Engineer: An arginine on one of the target's loops sits close to an arginine of our nanobody, positive beside positive. The target is an AP2-like integrase N-terminal domain-containing protein from Phytohabitans.

Target sequence: MARLAKLVEQANLISHEPIPGTPGVLVQVQLHHDRDRGWWEVTARETRGDRRKTQQRYQSEQEAQEVLGRVYALYEGQGRWEVQNYRER

Starting nanobody: EVQLVESGGGLVQPGGSLRLSCAASGFTISDYNMSWVRQAPGKGLEWVSYINGDSGYTNYADSVKGRFTISRDNSKNTLYLQMNSLRAEDTASYYCARGRKKYGPTGVWGQGTLVTVSS

A model of the two together, with the target as the first chain:
Amino acid sequence: MARLAKLVEQANLISHEPIPGTPGVLVQVQLHHDRDRGWWEVTARETRGDRRKTQQRYQSEQEAQEVLGRVYALYEGQGRWEVQNYRER
Amino acid sequence: EVQLVESGGGLVQPGGSLRLSCAASGFTISDYNMSWVRQAPGKGLEWVSYINGDSGYTNYADSVKGRFTISRDNSKNTLYLQMNSLRAEDTASYYCARGRKKYGPTGVWGQGTLVTVSS
Repeated sequence: MARLAKLVEQANLISHEPIPGTPGVLVQVQLHHDRDRGWWEVTARETRGDRRKTQQRYQSEQEAQEVLGRVYALYEGQGRWEVQNYRER
Repeated sequence: EVQLVESGGGLVQPGGSLRLSCAASGFTISDYNMSWVRQAPGKGLEWVSYINGDSGYTNYADSVKGRFTISRDNSKNTLYLQMNSLRAEDTASYYCARGRKKYGPTGVWGQGTLVTVSS
């Protein structure tokens, strides 16, 4: 299915507790913005185990960025965040 | 209903000690990764300490290593943060948080308890 919202930011949590034979990424977090509908969507996906995915939408970028900040702080001790920004120029 | 309630904050002199508690209800704390996170006045959130639910492995921010100890008492379903050798820069609201295994990217957070370190 074609993606209607734009990817704005993506972050990968690189584990401090390596598991032999597996990639070191534990969690991927993405921020999408749908200009037509005005929502901002935070998606978090585990890359191992149950591979759980959660999504939540917010009406403002500020609210979504506050959520990202909480996620980054909550998991910082388990690994190192690598953040990529995809904002259009 | 899942709930976390922090307590034990207060006013303390530099060099002093406090023990923070985080009482959990609606889930078993040893089944989850648990963290302490703090927020100084006017500043962003800063991770402090973490305990892995499965392995019991602990980790600390460099700024608190050797001074703070995270622990848990499973019989009381309670997480602790023992804070020794407190400094003015430790002044913050301290939150306990349950990792994101089941409740989306934000996890579950308590209301916070204020620690003020001042002479």

Analyst: That is target Arg52, near binder Arg100, numbering sequentially along each chain. The nanobody's framework rests against a target helix at Arg70 and Ala73, CDR2 meets a loop at Gly77 and Gln78, and CDR3 reaches a strand at Ala44. Every structure and outcome here is computed, with no measured affinity behind it.

Engineer: The starting nanobody is our working design. What do A97L, R100Y and T106A do in CDR3?

Analyst: The mutant underperforms badly in silico. It removes the like charge near target Arg52 and alters two residues that brush the helix, but has no reliable pose to show which mutation hurts.

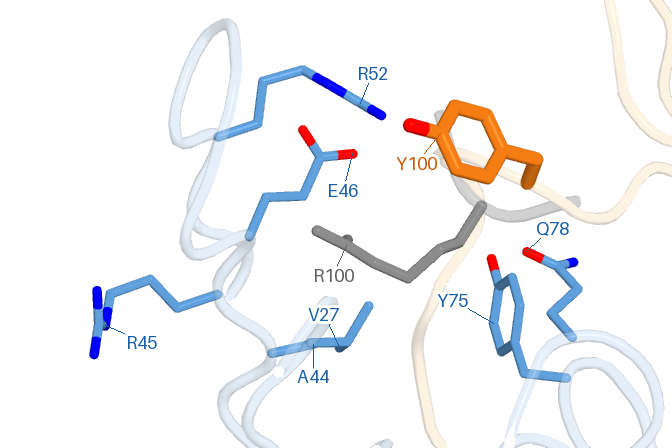
R100Y near target Glu46, Arg52 and Tyr75, with old side chains gray, new ones orange and target residues blue. The close-ups each come from a single predicted structure, whose polar contacts are dashed; the text goes by what most predictions agree on, which may be fewer bonds.

Engineer: What about Y50S with G104R?

Analyst: It underperforms by a wide margin, with no dependable placement. Binder Tyr50 in CDR2 lies against target Gln78, while Gly104 in CDR3 grazes target Thr54. Losing the ring or crowding the strand could be responsible.

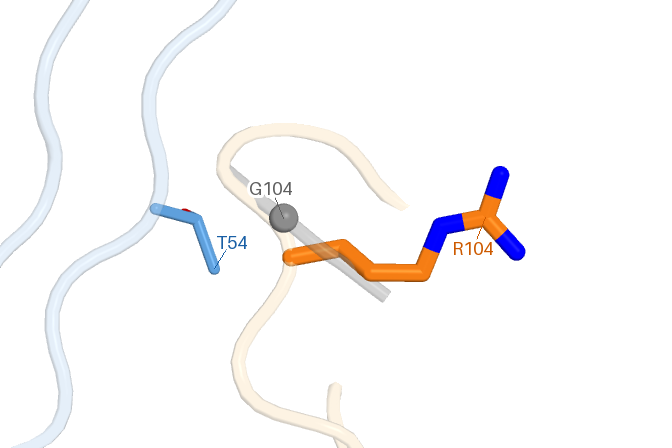
G104R beside target Thr54.

Engineer: And A97Y with P105G?

Analyst: In silico it heavily underperforms, and its pose is uncertain. Tyrosine may be too bulky where binder Ala97 skims target Leu74, and glycine gives up the proline ring resting on target Ala44.

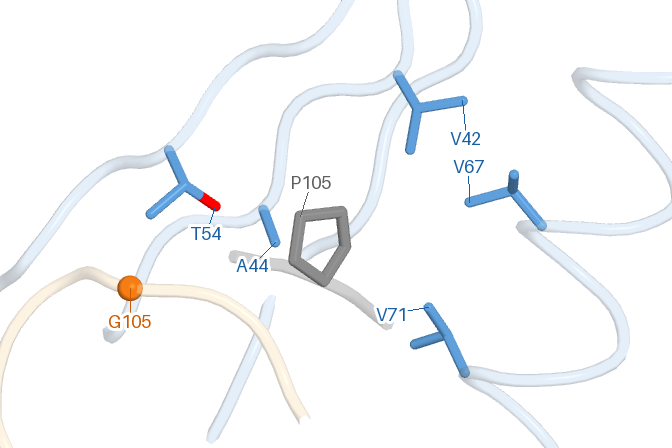
P105G near target Val42, Ala44 and Thr54.

Engineer: How do Y50T, Y57K and N59Q fare in CDR2?

Analyst: They underperform severely, leaving no trustworthy pose. Binder Asn59 hydrogen-bonds to the backbone of target Gly77, which the longer glutamine might overshoot. Both tyrosines go too, so the cause stays open.

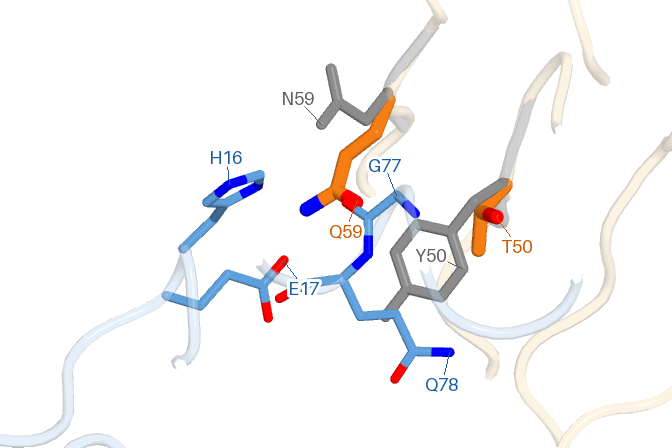
N59Q and Y50T near target Glu17, Gly77 and Gln78.

Engineer: Suppose we make Y50R, Y57W and G107K.

Analyst: That mutant greatly underperforms the working design. Binder Tyr57 and Gly107 only brush target Glu17 and Leu74. The mutations add bulk and two positive charges facing an arginine-bearing site, a possible mismatch, though no firm pose confirms it.

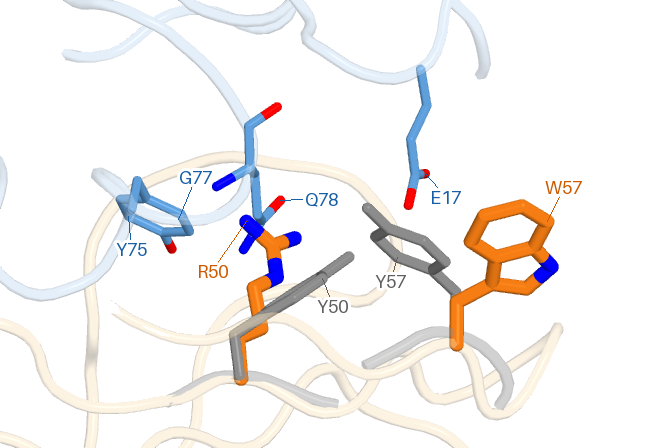
Y50R and Y57W near target Glu17, Gly77 and Gln78.

Engineer: What happens with Y50A and P105Y?

Analyst: The pair underperforms in silico. The binder loses its ring against target Gln78 and swaps a compact proline at target Ala44 for a large aromatic. Where it then sits is unresolved.

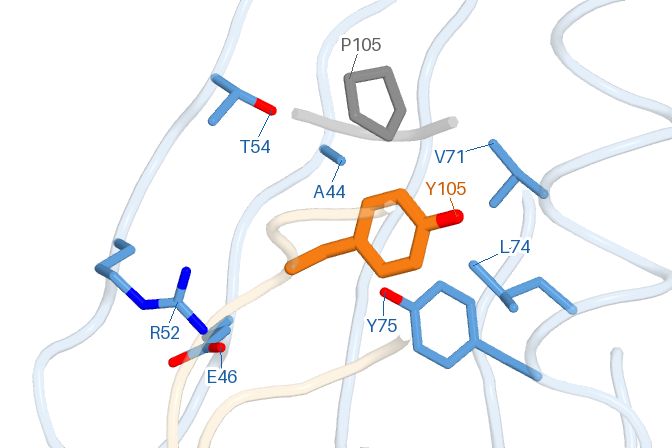
P105Y near target Ala44, Thr54 and Tyr75.

Engineer: And Y57A, R100S and G107K?

Analyst: This one underperforms, again without a reliable pose. Serine removes the charge beside target Arg52, but any relief may be offset by the lysine near target Leu74 or the lost ring near target Glu17.

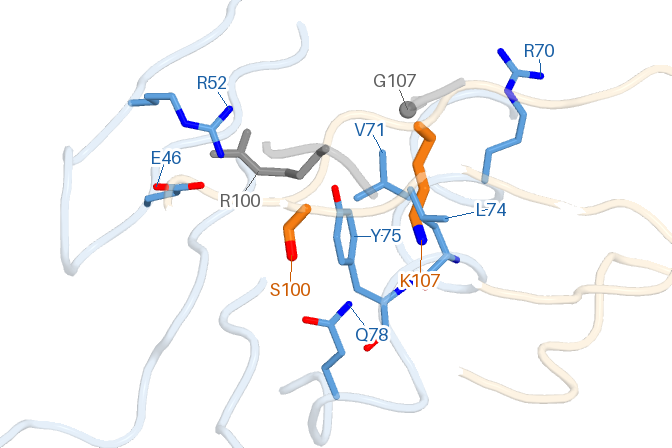
R100S and G107K near target Arg52, Arg70 and Leu74.

Engineer: How about N33L in CDR1, with Y50F and Y57R?

Analyst: It underperforms sharply and has no settled position. Binder Asn33 and Tyr50 both border target Gln78. Leucine and phenylalanine make that neighborhood less polar, which may not suit a glutamine, though the new arginine could equally matter.

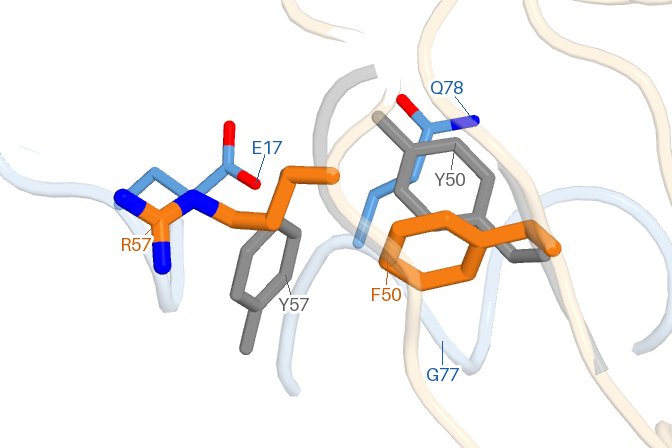
Y50F and Y57R near target Glu17, Gly77 and Gln78.

Engineer: What comes of N33S, A97E and R98V?

Analyst: They underperform by a long way in silico, with no credible pose. Binder Ala97 and Arg98 lightly touch target Leu74. An acid beside that oily side chain is plausibly costly, but it isn't tested alone.

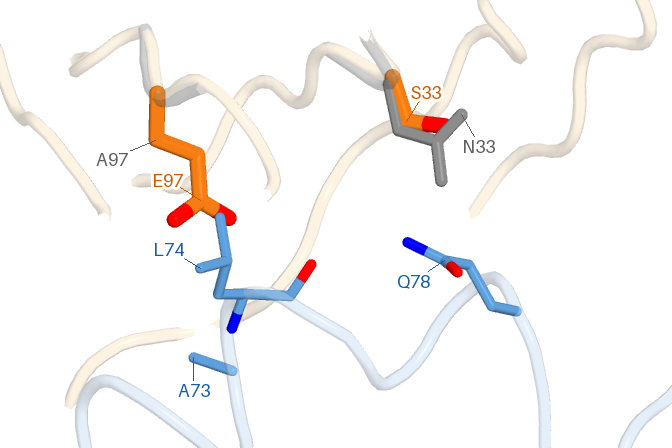
A97E and N33S near target Ala73, Leu74 and Gln78.

Engineer: Take N52M in CDR2 with G104R.

Analyst: The mutant strongly underperforms and cannot be placed reliably. Binder Asn52 only grazes target Glu17. Both mutants carrying G104R fare poorly, hinting that a long, positive side chain is unwelcome near target Thr54.

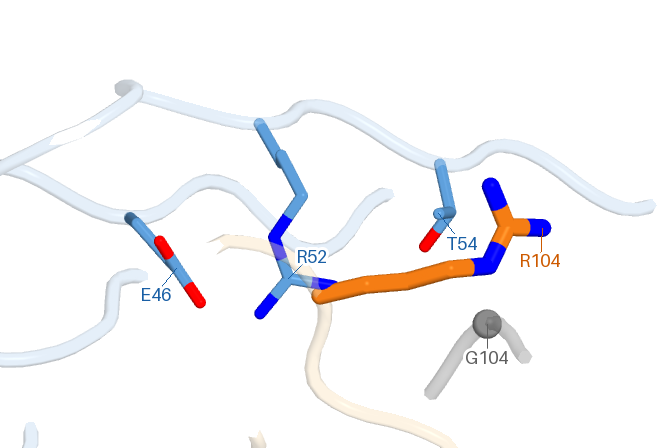
G104R near target Glu46, Arg52 and Thr54.

Engineer: And Y50G with G99A?

Analyst: It underperforms drastically, its pose undetermined. Alanine adds a methyl near target Leu74, while glycine strips the ring from target Gln78. Every mutant replacing binder Tyr50 loses ground, suggesting it matters, although each carries other mutations.

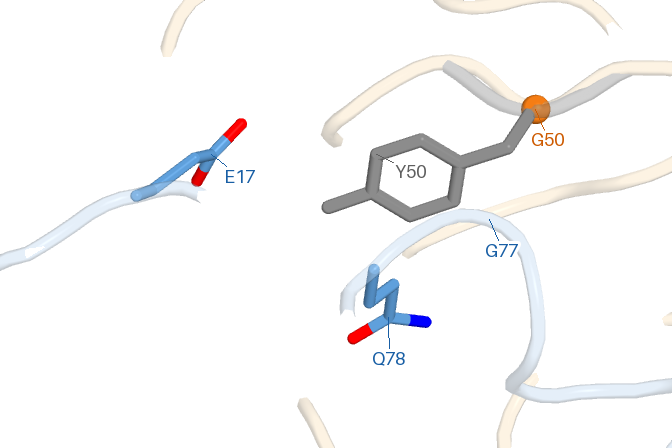
Y50G near target Glu17, Gly77 and Gln78.

Engineer: What do K101T and T106F do in CDR3?

Analyst: They outperform in silico and enter the working design. Binder Lys101 has a backbone hydrogen bond to target Arg52; threonine instead packs against target Glu46, hydrogen-bonding through both backbone and side chain. Binder Thr106 merely skims the helix, whereas phenylalanine contacts target Val42, Gln56, Val67 and Val71. The ring seems to fill a largely hydrophobic space between strands and helix, but either mutation could drive the gain.

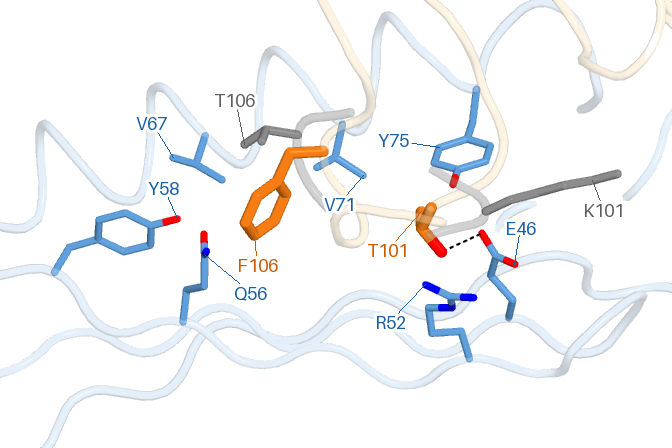
T106F and K101T near target Glu46, Gln56, Val67 and Val71.

Engineer: On that background, how do R100L and G104A fare?

Analyst: They tie in silico, so neither is kept. Here binder Arg100 just brushes target Glu46 and Tyr75. Leucine packs against both and Ala44, and its backbone hydrogen-bonds to Tyr75, while binder Ala104 loses the glycine's faint touch on target Thr54. The added contacts bring no net predicted benefit.

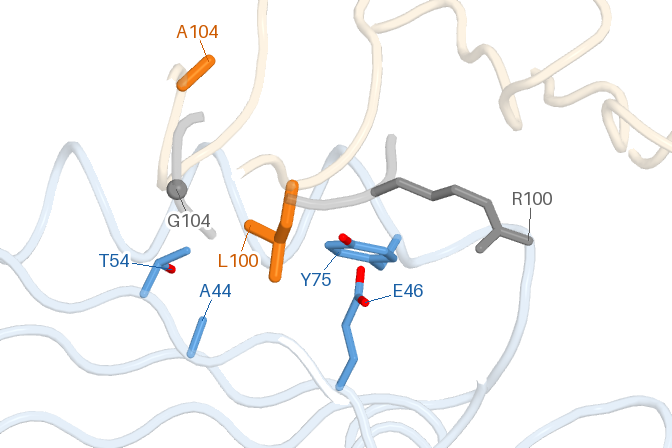
R100L and G104A near target Ala44, Glu46, Thr54 and Tyr75.

Engineer: What about S30G in CDR1 with K102R?

Analyst: The mutant roughly matches the working design, which stays. Binder position 30 has no steady contact either way, and Arg102 keeps the lysine's backbone hydrogen bond to target Arg52, a bond needing no particular side chain. Binder Tyr57 stops packing against target Glu17, at no evident cost.

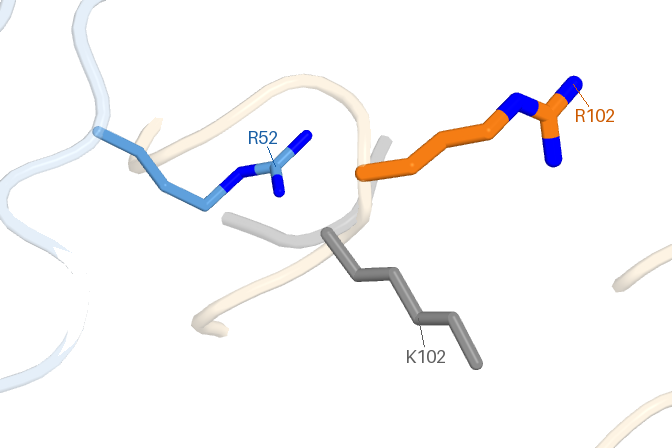
K102R beside target Arg52.

Engineer: And K102G with P105D?

Analyst: This pair outperforms, and both mutations carry forward. Binder Gly102 loses the bond to target Arg52, and Asp105 only grazes target Thr54, where proline packs against it and Ala44. The contacts don't explain the gain. A less positive loop may suit target Arg52 and Lys53, or a more flexible one may settle better.

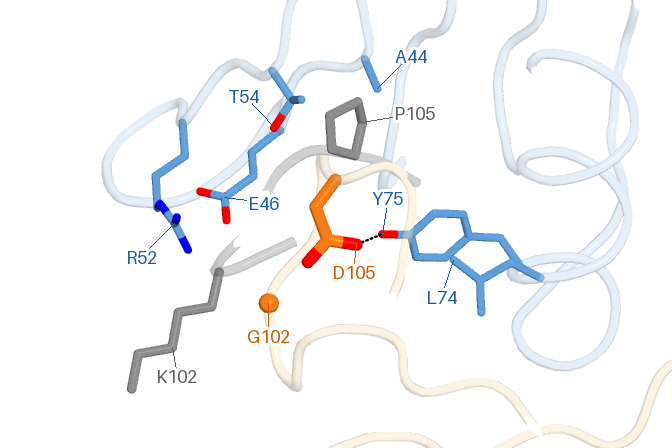
P105D and K102G near target Ala44, Arg52 and Thr54.

Engineer: How do S30G, G99P and T101L do together?

Analyst: In silico they outperform, giving a new working design. Binder Thr101 has by now no steady contact, but leucine spreads across target Ala44, Arg45, Glu46, Arg52, Lys53, Thr54 and Tyr75. Even charged residues offer nonpolar stretches for it to lean on. Pro99 turns the glycine's light touch on target Leu74 into packing against Leu74 and Tyr75, and may stiffen CDR3. Binder Trp47 gains a hydrogen bond to target Glu76's backbone, and Phe106's backbone gains one to target Tyr75. Binder Gly30 still makes no steady contact.

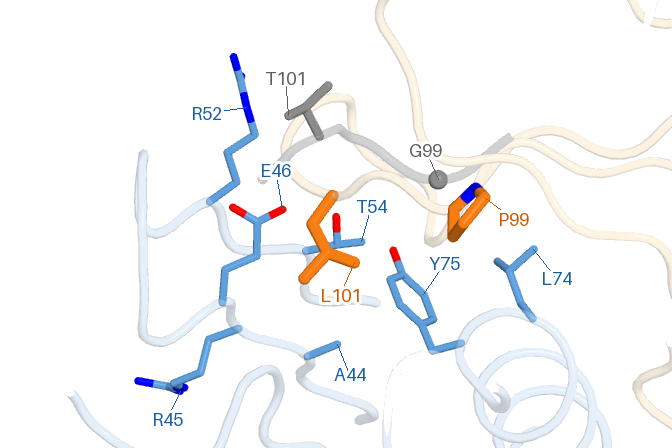
T101L and G99P near target Ala44, Glu46, Leu74 and Tyr75.

Engineer: What if we apply P99G and L101T?

Analyst: The reversal underperforms and is dropped. Binder Gly99 only skims the helix, and Thr101 packs against just target Ala44 and Tyr75, with a backbone bond to the latter. Binder Tyr103 picks up target Arg52, but Arg100 leaves it and Trp47 loses its hydrogen bond. Since Gly30 remains, the previous gain appears to come from proline, leucine or both.

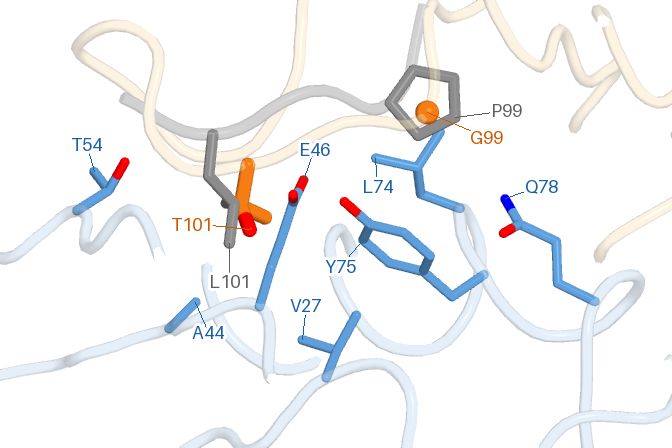
L101T and P99G near target Ala44, Leu74 and Tyr75.

Engineer: And S35E in CDR1 with L101F?

Analyst: It massively underperforms in silico, with no reliable pose. Binder Ser35 hydrogen-bonds to the backbone of target Leu74; glutamate is longer and cannot normally donate such a bond. Phenylalanine may also overfill the space leucine occupies between strands and helix.

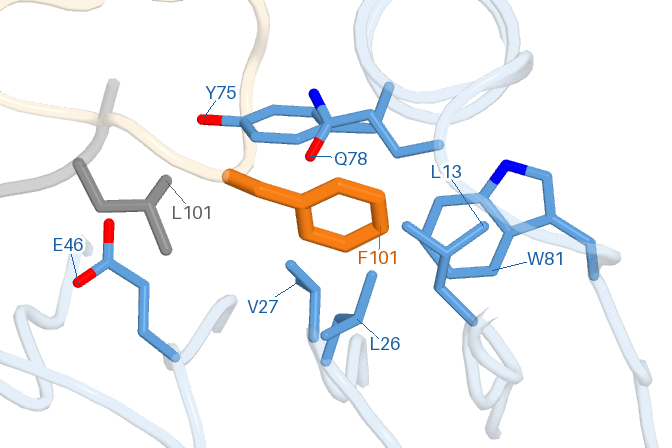
L101F near target Val27, Glu46 and Tyr75.

Engineer: What do L101D and F106H give?

Analyst: A mutant that underperforms by a large margin. Binder Asp101 trades the leucine's broad packing for a backbone bond to target Arg52. His106 still touches target Val67 and Val71, but loses the strand contacts and the bond to Tyr75. Hydrogen bonds from binder Trp47 and Gly102 vanish too, as does Arg100's packing. Polar side chains seem poor substitutes here, though the two effects can't be separated.

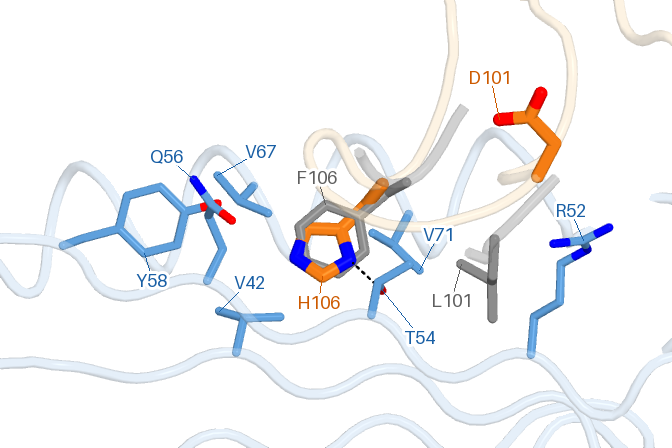
F106H and L101D near target Val42, Arg52, Val67 and Val71.

Engineer: Which design comes out best overall?

Analyst: The one carrying S30G, G99P, K101L, K102G, P105D and T106F. It far outperforms the start in silico, with a confidently predicted interface.

Final nanobody: EVQLVESGGGLVQPGGSLRLSCAASGFTIGDYNMSWVRQAPGKGLEWVSYINGDSGYTNYADSVKGRFTISRDNSKNTLYLQMNSLRAEDTASYYCARPRLGYGDFGVWGQGTLVTVSS

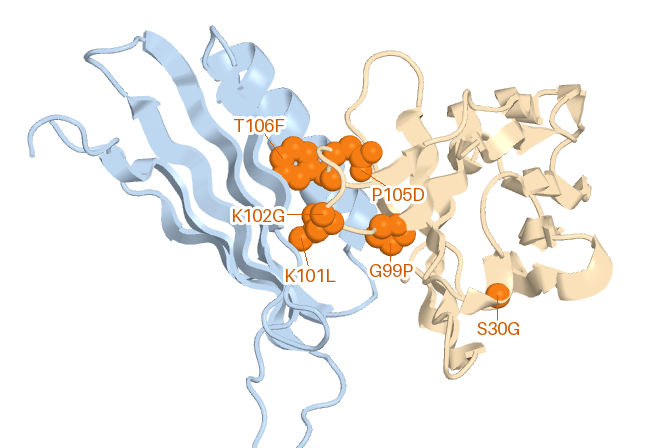
The whole final complex, with the target pale blue, the binder pale orange and side chains differing from the start as orange spheres.

Engineer: So what does this target want from a binder?

Analyst: The predictions favor hydrophobic CDR3 side chains between the target's strands and helix: leucine at 101 against Ala44 and Tyr75, phenylalanine at 106 against Val42, Val67 and Val71, and proline at 99 against Leu74 and Tyr75. Between them, binder Gly102, Gly104 and Asp105 use backbone hydrogen bonds to reach target Thr54 and Gln56. Binder Arg100 remains beside target Arg52, so that like charge appears tolerable.

They also favor keeping binder Val37, Leu45, Trp47 and Trp109 against the helix and its adjoining loop, Tyr50 against target Gly77 and Gln78, and the short polar Ser35 and Asn59 bonded to the target's backbone. The changes to avoid, all judged from combined mutations, are replacing binder Tyr50, enlarging Ala97, putting long positive side chains at 104 or 107, combining glutamate at 35 with phenylalanine at 101, and making 101 and 106 polar.